The starting design is an 84-residue minibinder against a bacterial guanine deaminase. Its first strand pairs with a target strand, while its third helix and the start of its fourth lie along a target helix.

Target sequence: MNTEDLQKKYMRLAIHDAEQNCKTGNGGPFGACIVKQGEVIAVAHNTVLQADATCHAEVNAIRQASQVLNTYDLSGCMIYSTTEPCPMCFSAIHWANIAQIISGTCIADVQKMGFHELPITNQTLKELGNSPIQLTPNFLREECLLLLQHWQNSEQGHAY

Starting binder: ELRISAAAMGRLLAGPEAREELAGSEPEPPTVTISDADFEAFIRDHDGFLDNADDFIDRNMPPEVRARLKRAYARYLAERRAQQ

Computed backbone of the complex, before any changes:
């Protein structure tokens, strides 16, 4: 088992969890998976339409991982996000001490779908804030694009 | 093979609405290992897998949580069907 094969599994869990929104309508087509030392700690999806505006996949995953590890400090963790985190989620990831963001699609991809994005990239936030987070974009990009397309083609696919 | 916390796996199996029943007073949840075959089945055929999750739970989850997971899962399925 090589590292890339495991990374694909982590992203595929995030994608799979986000696919629920195509049926339930609890939020947009966004999923996240937090991993520590090769162990999946949390998998979550967007629940904004069920709960509130802060309930992005990444924030939900951070809350779950913090409960599992019984600490706010997620040092040594990596987060797999199906779409590049928005500025709110990037900030939450930074404050959680998460070491790396692996993302599939970018903010520009979902902005084209009509989402009201705050279009500041993770790279810009990292540079301006001197954040130590490592950024790995375009991981399984084609599979993450299919998630966006499936949601957009579903009865639930109304951007907000 | 995939290593995953039993708590995270339980949430994936029991759905979002049942998460509180699976959290709680149990000792720290262990790490479970999911075979490549079980992972591929879970990812490829989610709806078919959910209809037959008992075998997956018996193969992969700690004995002390199996009955609770099966009950949470049955309730999750009943809620999904009532929405159809």
């Amino acid at each position: 088992m090589n590292t890339e094969d495991l990374q694909k599994k982590y992203m595929r869990l995030a994608i799979h969890d986000a696919e629920q929104n195509c049926k339930t309508g609890n939020g947009g087509p966004f999923g996240a998976c937090i991993v520590k030392q090769g162990e999946v700690i949390a998998v979550a999806h967007n629940t904004v339409l069920q709960a509130d505006a802060t309930c992005h996949a990444e924030v939900n995953a951070i809350r779950q991982a913090s409960q599992v590890l019984n600490t706010y400090d997620l040092s040594g963790c990596m987060i797999y996000s199906t779409t590049e985190p928005c500025p709110m989620c990037f900030s939450a990831i930074h404050w959680a001490n998460i070491a790396q963001i692996i993302s599939g699609t970018c903010i520009a991809d979902v902005q084209k779908m009509g989402f009201h994005e705050l279009p500041i990239t993770n790279q810009t936030l990292k540079e301006l804030g001197n954040s130590p987070i490592q950024l790995t974009p375009n991981f399984l990009r084609e599979e993450c694009l299919l998630l966006l397309q499936h949601w957009q083609n579903s009865e639930q696919g109304h951007a907000y | 093979e995939l290593r995953i916390s039993a708590a995270a796996m339980g949430r994936l199996l029991a759905g979002p609405e049942a998460r509180e029943e699976l959290a709680g007073s149990e000792p720290e949840p262990p790490t479970v290992t999911i075979s490549d075959a079980d992972f591929e089945a879970f990812i490829r055929d989610h709806d078919g897998f959910l209809d037959n999750a008992d075998d997956f739970i018996d193969r992969n989850m700690p004995p002390e949580v199996r009955a609770r997971l099966k009950r949470a899962y049955a309730r999750y399925l009943a809620e999904r069907r009532a929405q159809q």

All structures and binding changes here come from computation, not experiment. Swaps are always in the binder, and each mutant is compared with the parent sequence, the best design up to that point.

## Mutant 1

Asp36 forms a salt bridge with target Lys9, and Phe42 rests against target His16. What follows from D36H and F42H?

The mutant is expected to be a much weaker binder and cannot be placed reliably on the target. Losing the charge pair, the nonpolar packing or both may be responsible.

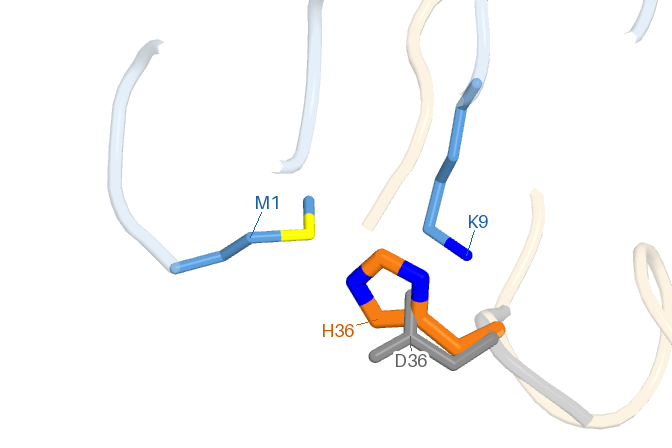
D36H near target Met1 and Lys9, with the old side chain gray, the new one orange and target residues blue. Throughout, dashed lines are the polar contacts of just the one model drawn; the text goes by what most predictions agree on, which may be fewer bonds.

## Mutant 2

Ser5 pairs backbones with target Val40, Ala7 grazes target Val68, and Asp47 forms a salt bridge with target Lys23. How do S5A, A7E and D47N fare?

The calculation strongly disfavors them and finds no dependable pose. Plausible costs are a carboxylate beside a nonpolar valine and the removal of the lysine's charge partner.

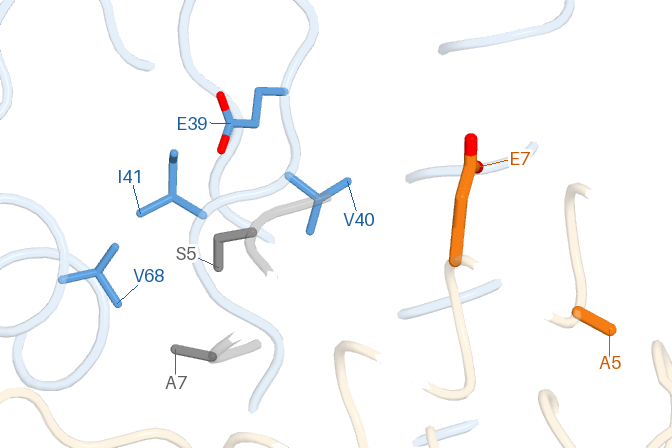
S5A and A7E overlaid on the parent pose, with target Glu39, Val40, Ile41 and Val68.

## Mutant 3

Leu2 touches target Tyr10 and Leu13, Ile4 target Val40, and Leu12 target Val43. What happens with L2V, I4Q and L12F?

This mutant comes out far behind in the prediction, with its placement uncertain. Making these side chains shorter, polar and bulkier, respectively, probably spoils their combined hydrophobic fit.

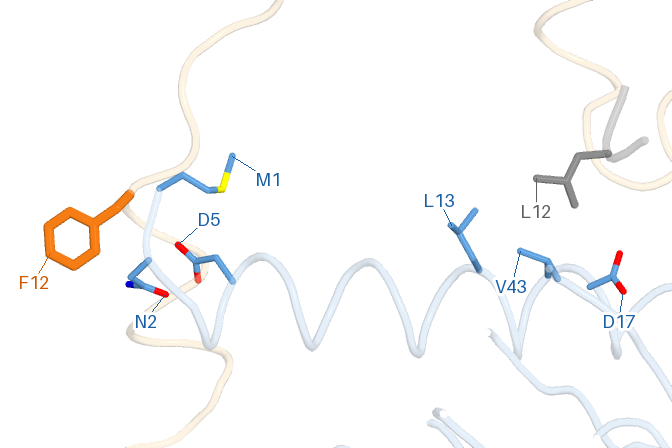
L12F overlaid on the parent pose, with target residues including Leu13, Asp17 and Val43.

## Mutant 4

Arg3 forms a salt bridge with target Glu39 and hydrogen-bonds to the target backbone at Gln37 and Val40. His46 packs against and hydrogen-bonds to target His16. What do R3Y and H46T do?

They underperform badly in silico, leaving no trustworthy pose. Tyrosine lacks arginine's charge, and threonine may be too short to reach the target histidine.

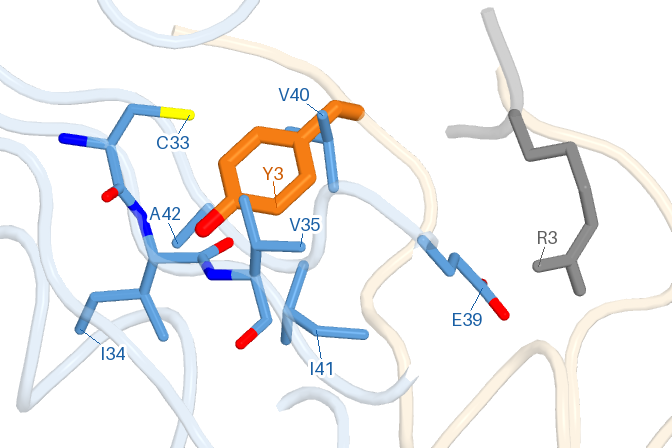
R3Y overlaid on the parent pose, with target residues including Glu39, Val40 and Ile41.

## Mutant 5

With Arg3 still facing target Glu39 and His46 facing target His16, what if R3Y is paired with H46M?

Much weaker binding is predicted, again without a settled pose. The shared tyrosine is a suspect, but both mutants also lose the ring at position 46, so the cause remains open.

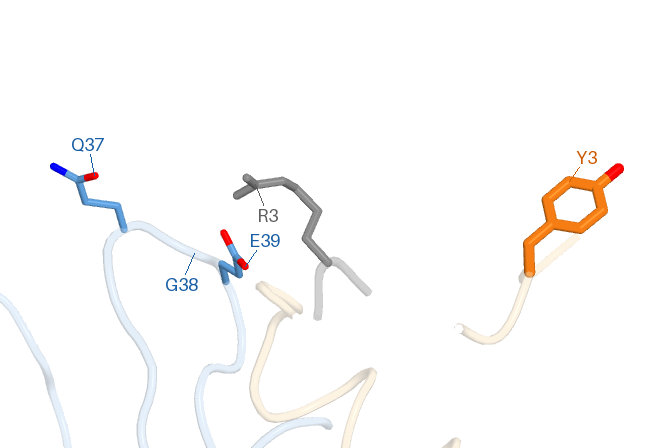
R3Y overlaid on the parent pose, with target Gln37, Gly38 and Glu39.

## Mutant 6

Arg19 only brushes target Val43, His45 and Gln64, while His46 engages target His16. What is the effect of R19E and H46F?

The mutant comes out ahead in the prediction and becomes the parent sequence. Phe46 lies against target His16 and Gln20, and binder Arg80 gains a hydrogen bond to that glutamine. Glu19 makes no lasting contact, so broader packing by the phenyl ring is the likelier explanation, though neither swap is tested alone.

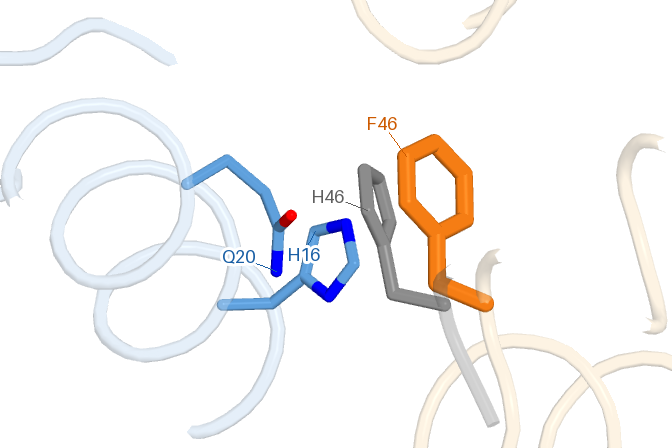
H46F with target His16 and Gln20.

## Mutant 7

Phe39 covers target Lys9 and Leu13, and Phe42 now covers target Leu13 and His16. Where do F39Y and F42G lead?

The pair is disfavored by the calculation. Tyr39 keeps its packing and hydrogen-bonds to the backbone of target Lys9, but Gly42 loses contact and Phe46 lets go of target His16 and Gln20. Removing a ring and putting flexible glycine in a helix probably loosens this patch, despite salt bridges gained elsewhere.

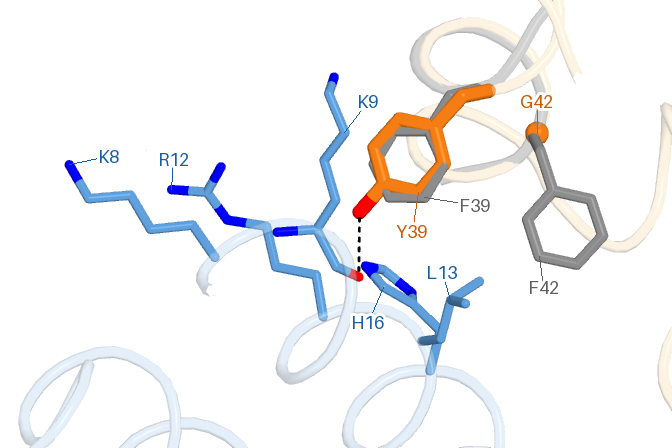
F39Y and F42G with target Lys8, Lys9, Arg12, Leu13 and His16.

## Mutant 8

Glu19 has no stable partner, and Phe39 sits on target Lys9 and Leu13. What comes of E19F with F39Y?

This is expected to be a stronger binder, and both swaps carry forward. Phe19 spreads over target Gln64, Gln67 and Val68, and binder Glu20 hydrogen-bonds to target Gln67. Tyr39 retains its packing and again bonds to the backbone of target Lys9. The newly covered surface and the added hydrogen bonds may both contribute.

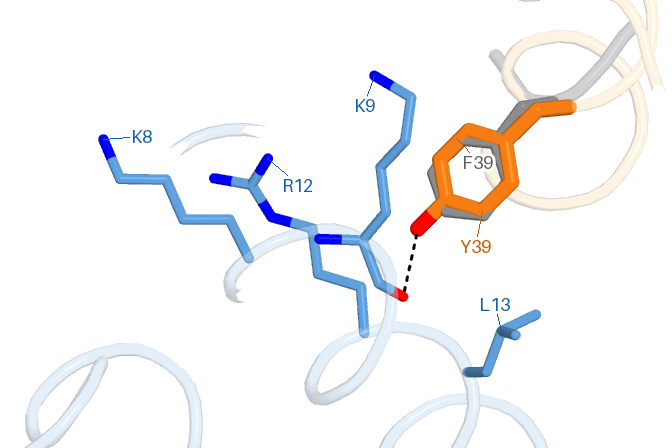
F39Y with target Lys8, Lys9, Arg12 and Leu13.

## Mutant 9

Phe19 lies on target Gln64, Gln67 and Val68, whereas Met9 and Glu79 have no consistent contacts. How does M9Y, F19E and E79H compare?

It falls far behind in the prediction. Tyr9 and His79 stay unengaged, Glu19 merely skims target Gln64, and binder Arg11 and Glu20 lose hydrogen bonds. Losing the ring's coverage seems the main cost.

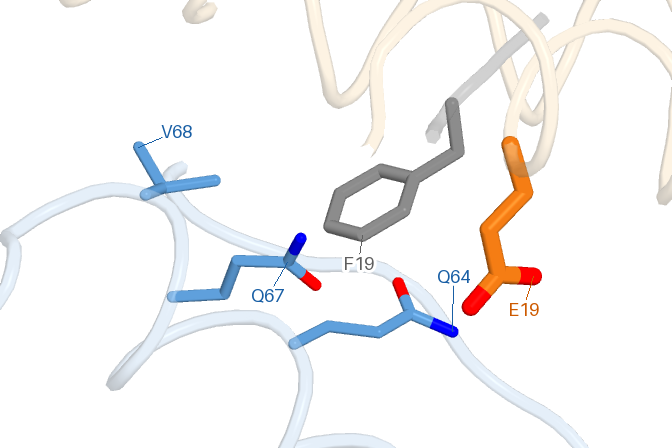
F19E with target Gln64, Gln67 and Val68.

## Mutant 10

Phe19 meets target Gln64, Gln67 and Val68, and Tyr39 meets target Lys9 and Leu13. What results from F19V and Y39I?

The calculation heavily disfavors them. Val19 reaches only target Gln64, Ile39 holds no steady contact, and Glu20 loses its bond to target Gln67. These short, branched side chains are hydrophobic but apparently lack the reach of the rings.

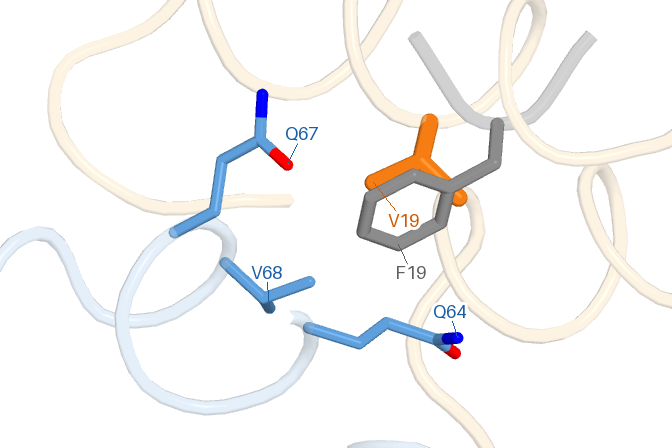
F19V with target Gln64, Gln67 and Val68.

## Mutant 11

Tyr39 both packs and hydrogen-bonds at target Lys9. Arg80 hydrogen-bonds to target Gln20 but lies near the like charge of target Lys23. What do Y39L and R80K change?

A weaker binder is expected. Leu39 still touches target Lys9 and Leu13 but lacks the hydrogen bond, and Lys80 disengages. Either lost polar contact could account for the decline.

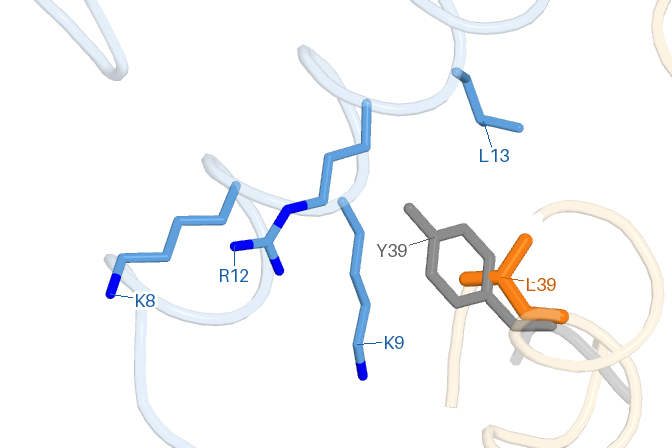
Y39L with target Lys8, Lys9, Arg12 and Leu13.

## Mutant 12

Ile4 presses on target Val40, Asp36 now only skirts target Lys9, and Tyr76 has no regular target contact. What about I4S, D36N and Y76V?

The mutant underperforms severely in silico and has no reliable pose. As in mutant 3, a polar residue at position 4 may undermine packing between the strands, although the other swaps could matter too.

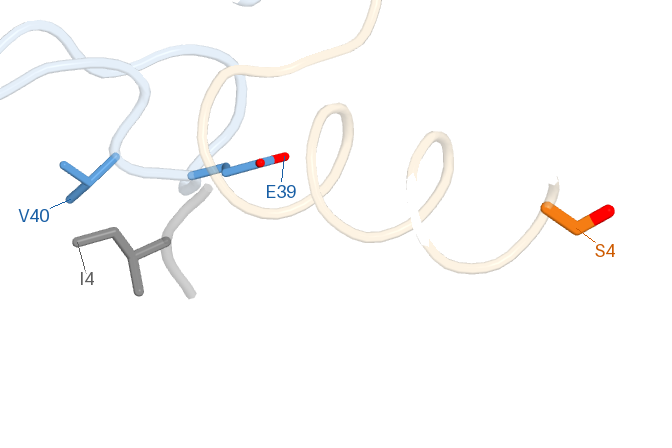
I4S overlaid on the parent pose, with target Glu39 and Val40.

## Mutant 13

Leu2 touches target Tyr10, while Arg3 engages target Gln37, Glu39 and Val40. How do L2F and R3D turn out?

They come out about level in the prediction, so the parent sequence stays. Phe2 shifts to target Leu13 and Val40. Asp3 loses the salt bridge and the bond to target Gln37, yet still touches target Glu39 and pairs backbones with target Val40. Arginine thus appears dispensable here, though Phe2 may be compensating.

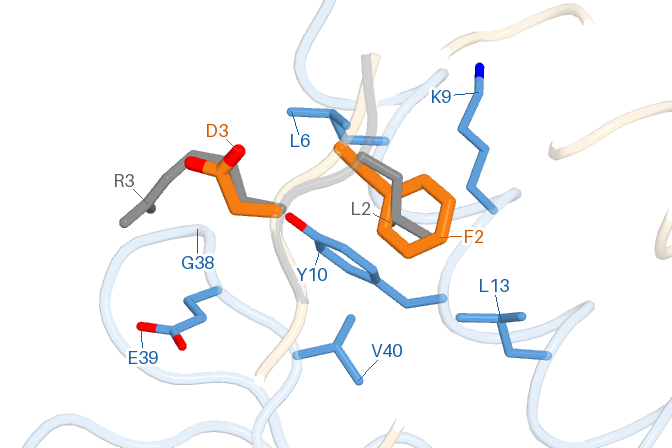
L2F and R3D with target residues including Tyr10, Leu13, Glu39 and Val40.

## Mutant 14

Ala8 lightly contacts target Val40, Ile41 and Ala42, and Phe42 lies over target Leu13 and His16. What follows from A8G and F42Y?

The mutant comes out behind in the prediction. Tyr42 preserves the packing and adds a backbone hydrogen bond to target His16, while Gly8 just grazes target Ile41. The contacts do not readily explain the loss; glycine may destabilize the binder's first helix.

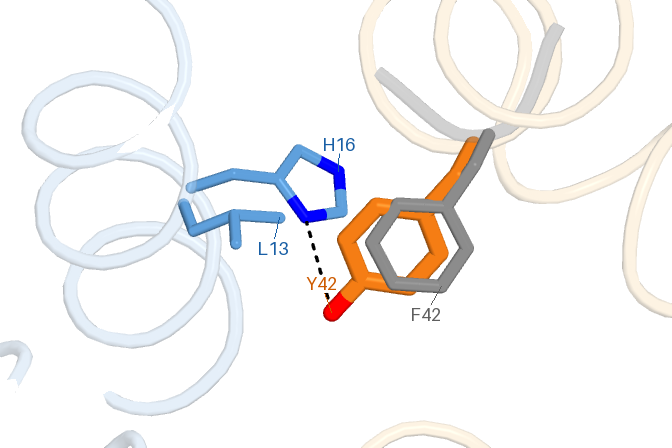
F42Y with target Leu13 and His16.

## Mutant 15

Glu1 brushes target Leu6, Arg3 bonds to target Gln37, Glu39 and Val40, and Leu12 rests on target Asp17 and Val43. What happens with E1Y, R3K and L12H?

Weaker binding is predicted. Tyr1 remains peripheral and His12 keeps leucine's partners. Lys3 retains the strand pairing but loses the salt bridge and the bond to target Gln37, and binder Arg11 and Arg80 also lose hydrogen bonds. Since mutant 13 tolerates similar losses at position 3, the cost may lie elsewhere.

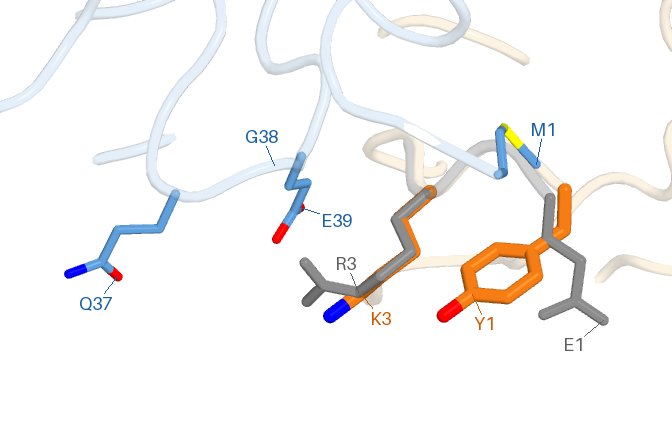
R3K and E1Y with target Met1, Gln37, Gly38 and Glu39.

## Mutant 16

Phe19 spans target Gln64, Gln67 and Val68, and Ile43 sits against target Arg12 and His16. How do F19I and I43V fare?

They are disfavored by the calculation by a wide margin. Ile19 keeps only target Gln64, Val43 makes only glancing contacts, and binder Arg11 and Glu20 lose hydrogen bonds. Both smaller side chains probably leave their sites underfilled.

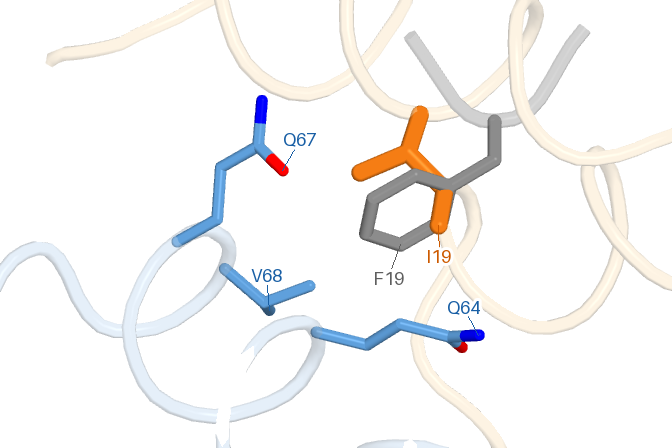
F19I with target Gln64, Gln67 and Val68.

## Mutant 17

Ala7 just reaches target Val68, while Asn52 and Tyr73 have no persistent target contacts. What do A7P, N52H and Y73F bring?

The mutant outperforms the parent sequence in silico and replaces it. Pro7 settles against target Val68, Ala8 against target Ala42, and Ser5 against target Ile41, whose backbone it also hydrogen-bonds. His52 and Phe73 remain unengaged. Proline is often tolerated near a helix's start and may seat this segment more snugly, though indirect effects of the other swaps are possible.

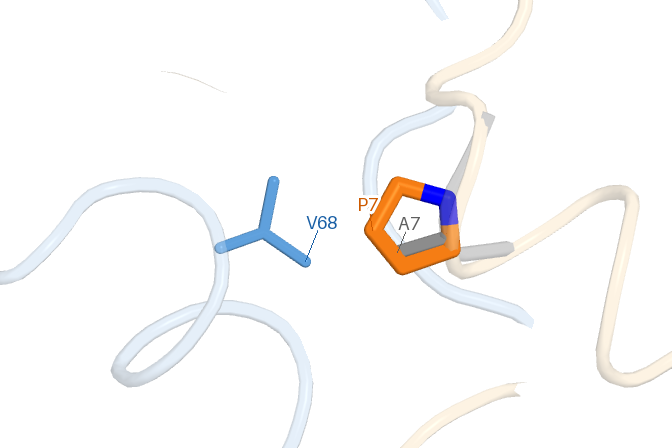
A7P with target Val68.

## What the target wants

Mutant 17 is the best design overall and is expected to be a much stronger binder than the starting design. Its net swaps are A7P, R19F, F39Y, H46F, N52H and Y73F.

Final binder: ELRISAPAMGRLLAGPEAFEELAGSEPEPPTVTISDADYEAFIRDFDGFLDHADDFIDRNMPPEVRARLKRAFARYLAERRAQQ

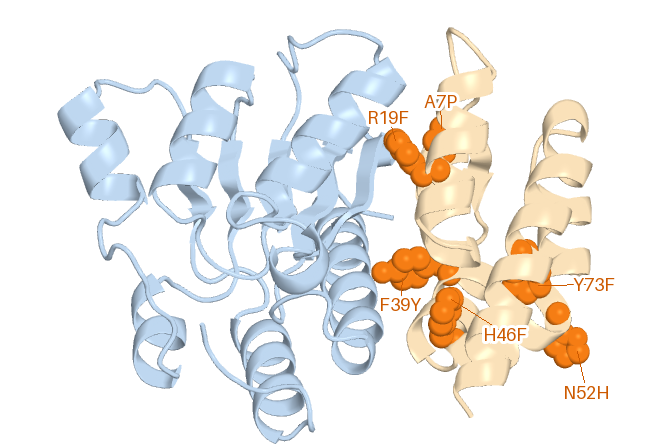
The final complex, with the target pale blue, the binder pale orange and side chains that differ from the start as orange spheres.

The predictions favor a binder that pairs its backbone at positions 3 and 5 with target Val40, supported by hydrophobic Ile4 and Leu12 and by Pro7 against target Val68. They also favor a broad ring at position 19 across target Gln64, Gln67 and Val68. Along the target helix bearing Lys9, Leu13, His16 and Gln20, the preferred binder face is largely aromatic: Tyr39 with its hydrogen bond, Phe42 and Phe46, alongside Ile43. Charged residues border these patches, with binder Asp36 and Glu40 meeting target Lys9, and binder Arg11 meeting target Asp17.

The calculations argue against smaller or acidic replacements for Phe19, aliphatic residues at 39, polar residues at 4, and glycine at 8 or 42. Because every mutant combines swaps, these preferences are inferences, with the most consistent support going to the ring at position 19.